# Fitting a nanobody to a surface of charges and exposed strands

How does a binder grip a surface where arginines and glutamates lie beside hydrophobic side chains and exposed backbone? Polar groups that give up water need new partners, while nonpolar groups need a close fit. The site here belongs to a gamma-butyrobetaine hydroxylase-like N-terminal domain-containing protein from unclassified Candidatus Omnitrophota, and the binder is a nanobody. All structures and changes in binding are computed, and none has been checked by measurement.

Target sequence: MENEEKIIPERIWQADQDTLAIRWLDRHESTYASRFLRSKCQCAVCVDELSGETRLRPGSVAEDIQPRELESVGRYGLRIHWSDGHKTGIYSFDFLRTICPCSECKAKET

Starting nanobody: QVQLVESGGGLVQAGGSLRLSCAASRSISNILNLGWYRQAPGKQRELVADINFLGVAYYADSVKGRFTIARDNAKNTAYLQMNSLKPEDTAVYYCNAWTFSDNEFDLWGQGTQVTVSS

Co-folded model of the target and the binder:
Amino acid sequence: MENEEKIIPERIWQADQDTLAIRWLDRHESTYASRFLRSKCQCAVCVDELSGETRLRPGSVAEDIQPRELESVGRYGLRIHWSDGHKTGIYSFDFLRTICPCSECKAKET
Amino acid sequence: QVQLVESGGGLVQAGGSLRLSCAASRSISNILNLGWYRQAPGKQRELVADINFLGVAYYADSVKGRFTIARDNAKNTAYLQMNSLKPEDTAVYYCNAWTFSDNEFDLWGQGTQVTVSS
Repeated sequence: MENEEKIIPERIWQADQDTLAIRWLDRHESTYASRFLRSKCQCAVCVDELSGETRLRPGSVAEDIQPRELESVGRYGLRIHWSDGHKTGIYSFDFLRTICPCSECKAKET
Repeated sequence: QVQLVESGGGLVQAGGSLRLSCAASRSISNILNLGWYRQAPGKQRELVADINFLGVAYYADSVKGRFTIARDNAKNTAYLQMNSLKPEDTAVYYCNAWTFSDNEFDLWGQGTQVTVSS
């Protein structure tokens, strides 16, 4: 059952031109720079599904990359259409919470 | 061009109720948050309530238990039921739809005045 409030969004917004923000039901707020999110795309073009390694080369994501459209995907995620034409990636809410770049969330990585 | 139209404002005595409506002129399938802000003279616009595409509602502490938000996606409409109104609820109330398409981030209505007299 879905009883983890930390992966259910309460509010989603653009904090500035370069930053997507999500407030979760557990009151945590995550902020994601556009270039960071683009570099974390999980689609088959961007990630080897078997190894999980990124196929994106360092520097291949434009410094001025911007989202052009956000779509909800079912009840579990977002599709982001990027200014470089990339739109195949779906960011699930559990993935978005997992990659939250704040110091508290980073301290839990191993 | 998408338009948000508010209705339901007006003058009401303290303790009374009003129901605000906000209708969008087009489909709202990509609206991630839909809600209400208010602005009293000399103050910044503040969030009152919103509801996301999952049906999760948020309320400012000052209105919890008195206000209820709902959305009807089939009618492209949000409703704010305001009960137990107080003079401090007096403000211009703005409908807001947050959508992210073609570099459009926020859609705002023109505002509707709510005045609560003692």

Residues are numbered sequentially along each chain, without an antibody numbering scheme. Every swap is made in the binder, and each variant is built on and compared with the incumbent, the best design so far.

## CDR1 and CDR3 against the target's strands

Binder Leu32 packs against target Ile12 and Leu70, and binder Trp98 lies across target Ile12, Trp13 and Gln14. True or false: L32I with W98F strengthens binding? True, predicted binding improves, and this variant becomes the incumbent. Ile32 keeps Ile12 and trades Leu70 for target Ser72, while Phe98 keeps the old contacts and adds Leu70. Binder Phe105 picks up target Gln17, though Phe100 loses a backbone hydrogen bond to Leu70. The smaller ring may fit better, but the credit belongs to the pair.

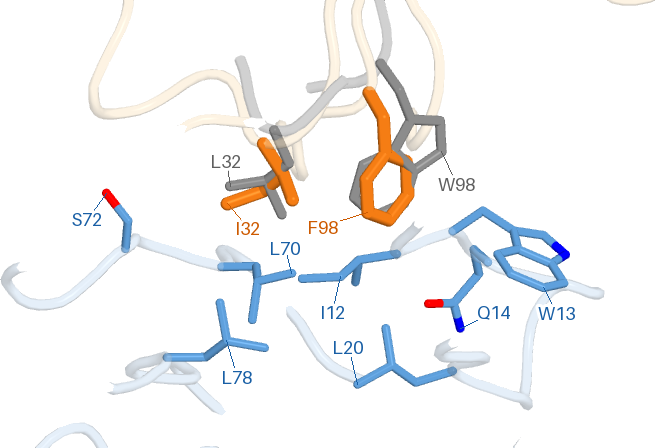
W98F and L32I near target Ile12, Trp13, Gln14, Leu70 and Ser72, with old side chains gray, new ones orange and target residues blue. Here and below, any dashes link polar atoms that lie close in one sampled model; the description keeps to bonds found in a majority of the models.

Binder Asn30 only grazes target Leu70 and Glu71, while Phe98 covers target residues 12 to 14 and Leu70. How does binding shift, if at all, with N30Y and F98V? The prediction shifts downward. Tyr30 packs against target Glu69 and Glu71, but Val98 hardly reaches Ile12 and Trp13. Losing the ring's broad cover probably costs more than the tyrosine adds.

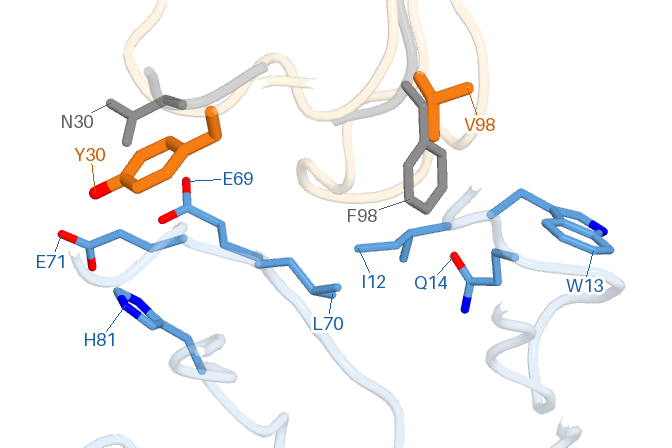
F98V and N30Y with target Ile12, Trp13, Gln14, Glu69, Leu70 and Glu71.

Binder Phe100 rests on target Gln14 and the stretch from Pro67 to Leu70. If we introduce F100I, does binding go down? No, it is predicted to go up, and the swap joins the incumbent. Ile100 gives up Gln14, keeps the rest and restores the backbone hydrogen bond with Leu70. A compact, branched side chain plausibly lets the two backbones pair more easily.

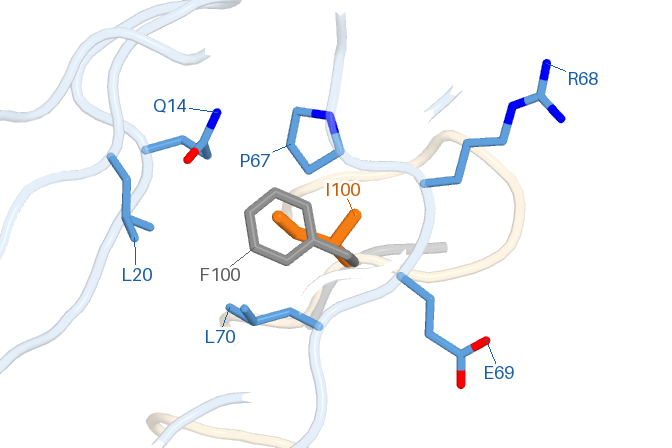
F100I with target Gln14, Pro67, Arg68, Glu69 and Leu70.

Binder Asn33 hydrogen-bonds to the backbone of target Ile12, and binder Asn103 just brushes target Arg68. A quick check on N33Q with N103G: gain, loss or wash? A predicted gain, and both swaps are carried forward. Gln33 keeps the bond and also packs against target Arg11 and Ile12. Gly103 forms a backbone hydrogen bond with Arg68, and binder Asp102 gains one to target Glu69. Glutamine's reach, glycine's flexibility or both could be responsible.

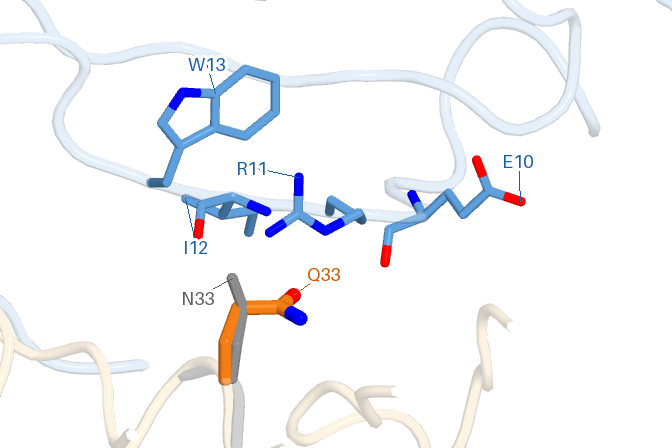
N33Q with target Glu10, Arg11, Ile12 and Trp13.

## The polar rim

Binder Ser101 makes only glancing contact with target Arg68 and Glu69. Would S101K make a stronger or a weaker candidate? Neither; the two are predicted to be about equivalent, so the incumbent stays. Lys101 forms a salt bridge with Glu69, but binder Asp102 loses its backbone bond to that residue. The changes may cancel, and a salt bridge often earns little when water already satisfies both charges.

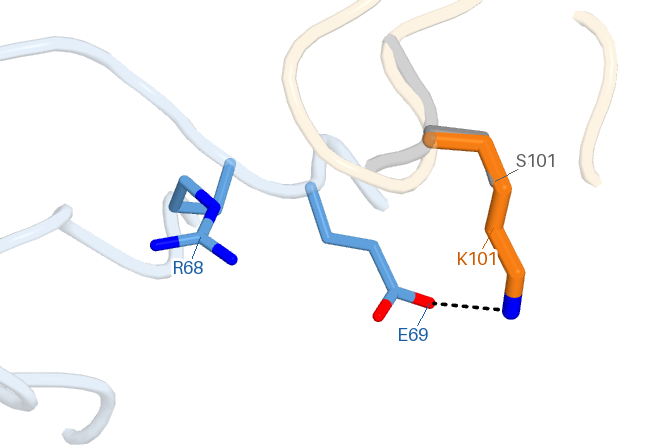
S101K with target Arg68 and Glu69.

Binder Phe105 packs against target Gln14 and Gln17. True or false: F105Y strengthens binding? False; computed binding is essentially unchanged, and the swap is not kept. Tyr105 touches the same two residues, which suggests that its hydroxyl adds little to the ring.

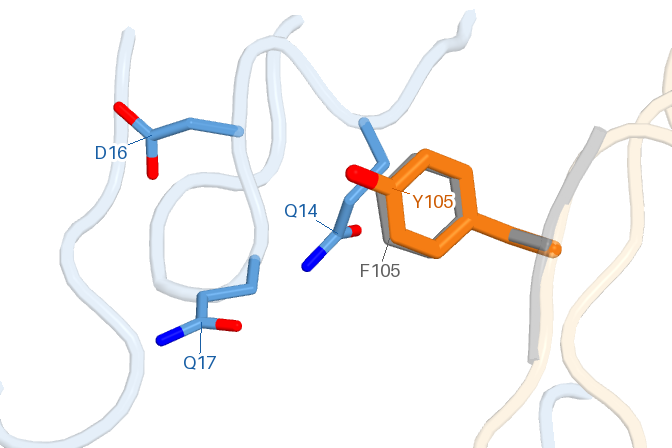
F105Y with target Gln14, Asp16 and Gln17.

In the current incumbent, binder Asn30 hydrogen-bonds to the backbone of target Leu70. Which way, if any, does N30H move binding? In the prediction it hardly moves, so Asn30 remains. His30 packs against target Glu71 and hydrogen-bonds to target Ser72, including its backbone. One set of polar contacts seems to replace another of similar worth.

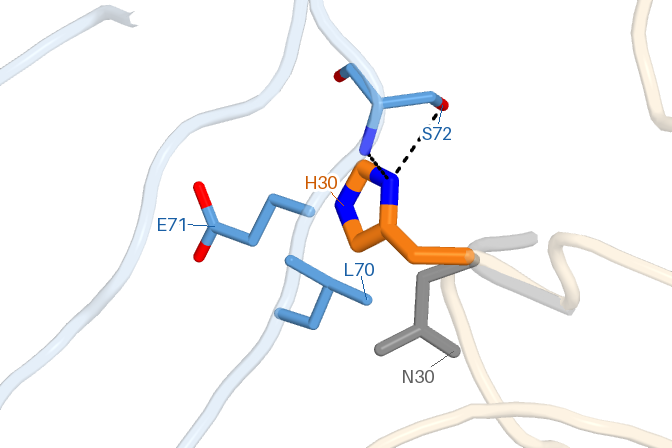
N30H with target Leu70, Glu71 and Ser72.

Now take binder Asn30, bonded to target Leu70, and Phe105, resting on target Gln14 and Gln17, together. If we introduce both N30H and F105Y, does binding drop? No, it is expected to hold steady, and the incumbent stands. His30 behaves as before, while Tyr105 adds packing against target Asp16 and a hydrogen bond to the Gln17 backbone. These extra contacts bring no evident benefit.

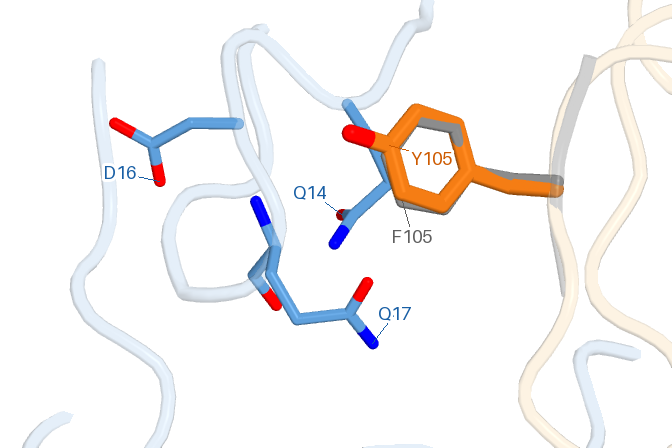
F105Y with target Gln14, Asp16 and Gln17.

## CDR2 and the neighboring loops

Binder Phe53 packs against target Ser72 and Phe93, and Phe98 spans target residues 12 to 14 and Leu70. Is F53R with F98W a gain, a loss or a wash? A large predicted loss. The variant has no reliable bound pose, so its contacts cannot be read. Because the starting design accommodated Trp98, suspicion falls mainly on placing a charged arginine against Phe93, though that swap is not isolated.

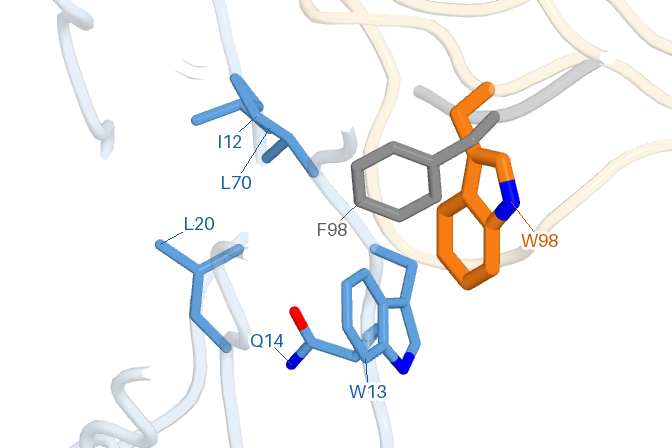
F98W, with the variant laid onto the earlier design's pose, near target Ile12, Trp13, Gln14 and Leu70.

Binder Asn52 hydrogen-bonds to the backbone of both target Pro9 and Glu10. Would N52H be a stronger or a weaker binder? Weaker, by prediction. His52 packs against both residues but bonds only to Pro9. Binder Leu54 loses its contact with Pro9, although Phe98 gains target Leu20. The small amide probably matches this stretch of backbone in a way the bulkier ring cannot.

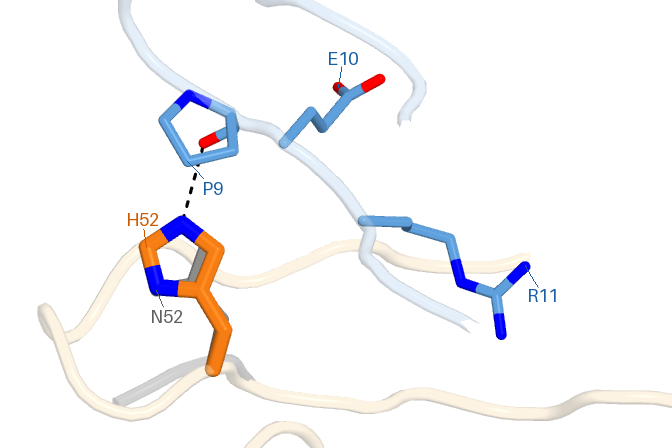
N52H with target Pro9, Glu10 and Arg11.

Binder Ser29 skims target Ser72, while binder Asp50 packs against target Arg11 and forms a salt bridge with it. True or false: S29H with D50Q improves binding? False; modelled binding stays about the same, and neither swap is kept. His29 finds no lasting contact, Gln50 hydrogen-bonds to Arg11, and binder Asn30 gains packing against target Glu71. Arg11 appears to accept a neutral polar partner about as well as a charged one.

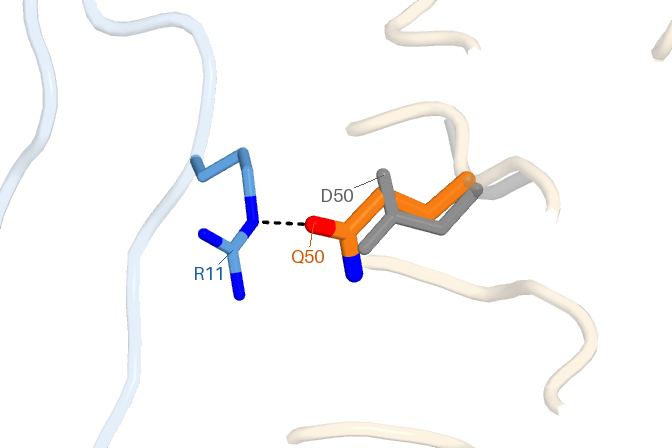
D50Q with target Arg11.

Again binder Ser29 is barely in reach of target Ser72, and Phe98 covers target Ile12, Trp13, Gln14 and Leu70. How does binding shift with S29N and F98L? It is predicted to fall sharply. Asn29 has no steady partner, and Leu98 holds only Ile12. Binder Gln33 also loses its packing on Ile12, and Asp102 its backbone bond to target Glu69. Since position 29 touches so little, the missing ring is the likelier cause: leucine is hydrophobic but lacks that broad, flat face.

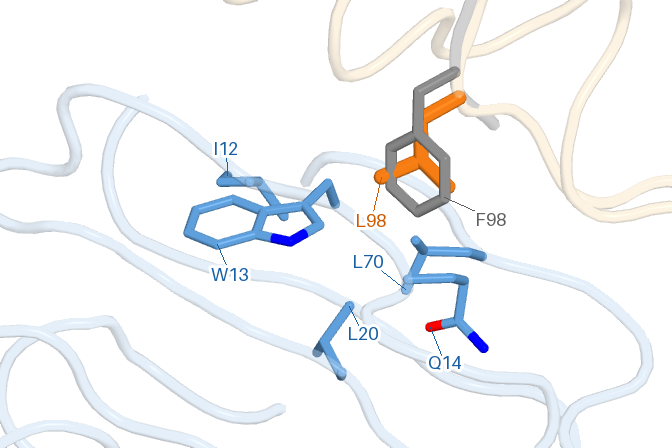
F98L with target Ile12, Trp13, Gln14, Leu20 and Leu70.

Binder Phe53 sits on target Ser72 and Phe93. Next to it, Leu54 packs against target Pro9 and Arg75 and makes a backbone hydrogen bond to Arg75. If we introduce F53Q and L54E, does binding go down? Yes, predicted binding drops steeply, and no trustworthy pose emerges. Glutamate near an arginine may look attractive, but making both side chains polar probably removes hydrophobic packing that anchors this loop.

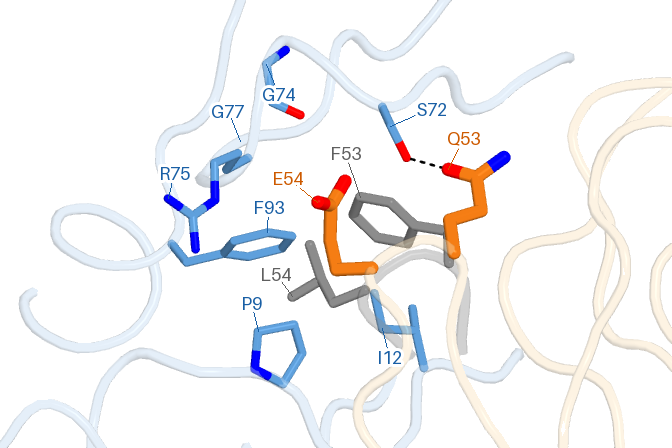
F53Q and L54E with target Pro9, Ser72, Arg75 and Phe93.

## Around Glu69, Arg11 and Phe93 of the target

Binder Ser101 lightly touches target Arg68 and Glu69. Binder Asp102 makes backbone hydrogen bonds to both, but its negative charge lies close to that of Glu69. What about S101K with D102N: gain, loss or wash? A predicted wash, which leaves the incumbent in place. Lys101 packs against Glu69 and forms a salt bridge, while Asn102 removes the like-charge pairing and keeps only the bond with Arg68. Better charge matching may be offset by the lost hydrogen bond.

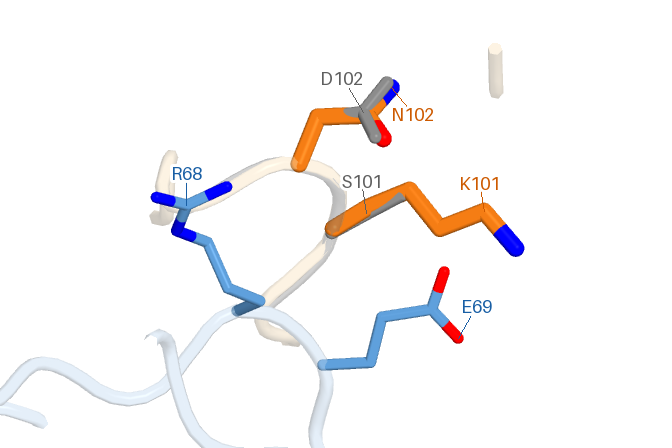
D102N and S101K with target Arg68 and Glu69.

Binder Ser29 grazes target Ser72, and binder Tyr58 packs against target Glu10 and Arg11. Would S29Y with Y58K make a stronger or a weaker candidate? Neither, according to the prediction, so the pair is set aside. Tyr29 still only grazes Ser72. Lys58 loses the packing and lies near the like charge of target Arg23, and binder Leu47 and Asp50 stop packing against Arg11. Meanwhile, binder Arg26 forms a salt bridge with target Glu69 and Phe105 reaches target Asp16, which may compensate.

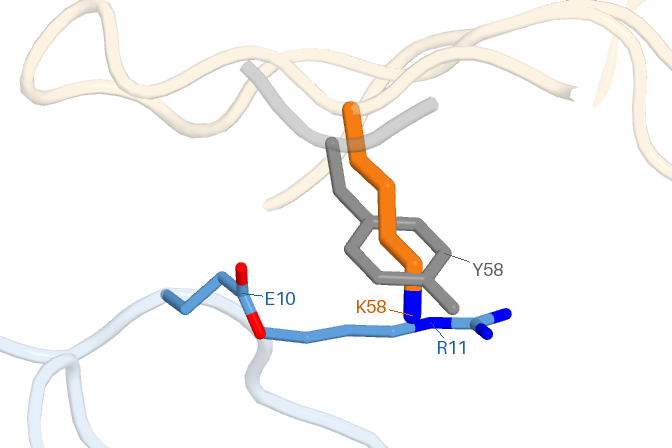
Y58K with target Glu10 and Arg11.

Binder Gln33 packs against target Arg11 and Ile12 and bonds to the Ile12 backbone, while Phe98 lies over target residues 12 to 14 and Leu70. True or false: Q33K with F98V strengthens binding? False; computed binding is far weaker, with no dependable pose. Valine probably leaves the ring's site underfilled again, and lysine would bring a positive charge next to Arg11. Their shares of the loss cannot be separated.

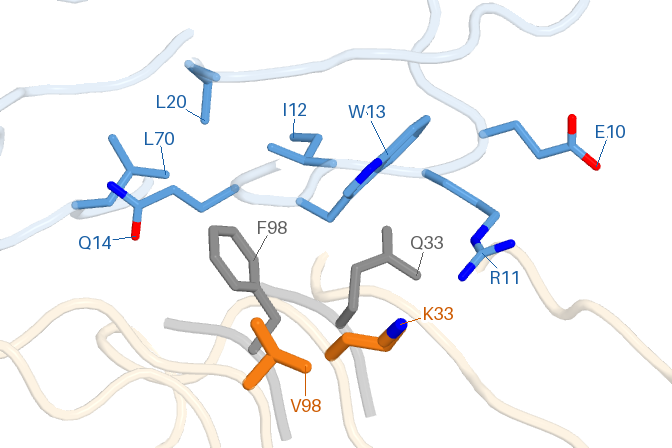
F98V and Q33K with target Arg11, Ile12, Trp13, Gln14 and Leu70.

Binder Phe53 contacts target Ser72 and Phe93, whereas binder Thr99 scarcely meets target Leu70. Where does binding go with F53I and T99S? Downward, in the prediction. Ile53 keeps Ser72 but loses Phe93, and Ser99 remains marginal. Binder Gln33 gains a bond to the backbone of target Glu10 but stops packing on Ile12, and Leu47 loses target Arg11. The missing contact between aromatic rings is the likeliest explanation.

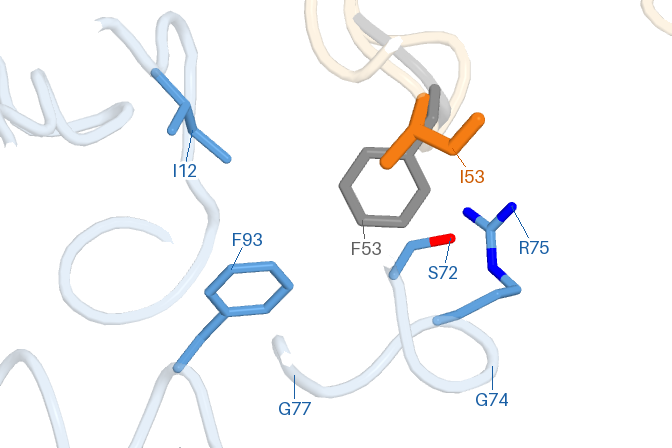
F53I with target Ile12, Ser72, Arg75 and Phe93.

## The whole interface

The best design overall carries L32I, N33Q, W98F, F100I and N103G. It is predicted to bind far better than the starting nanobody, and its modelled interface is moderately confident.

Final nanobody: QVQLVESGGGLVQAGGSLRLSCAASRSISNIIQLGWYRQAPGKQRELVADINFLGVAYYADSVKGRFTIARDNAKNTAYLQMNSLKPEDTAVYYCNAFTISDGEFDLWGQGTQVTVSS

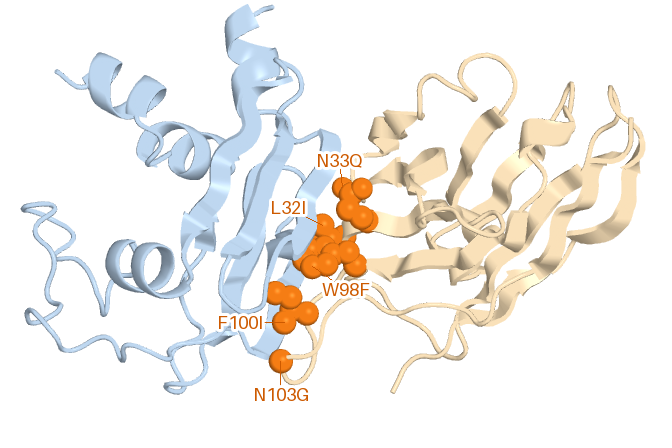
The final complex, with the target pale blue, the binder pale orange and side chains that differ from the start shown as orange spheres.

So what does this target want? The predictions favor phenylalanine at two binder positions: 98, over target Ile12, Trp13, Gln14 and Leu70, and 53, against target Phe93. Every variant that replaces either one fares worse, although each also carries a second swap. Hydrophobic side chains at binder positions 32 and 54 support this packing.

The predictions also favor hydrogen bonds to the target's backbone. Binder Asn52 meets target Pro9 and Glu10, and Gln33 meets target Ile12. A compact isoleucine at binder position 100, together with Asp102 and Gly103, lets CDR3 pair along target Arg68 to Leu70. For target Arg11, either aspartate or glutamine at binder position 50 seems adequate.

Binder positions 29, 30, 58, 101 and 105 look more tolerant, and extra salt bridges or hydrogen bonds there bring no predicted gain. The changes to avoid, on this computed evidence, are aliphatic side chains at 98, histidine at 52, loss of the ring at 53, polar or charged residues across 53 and 54, and possibly a positive charge at 33.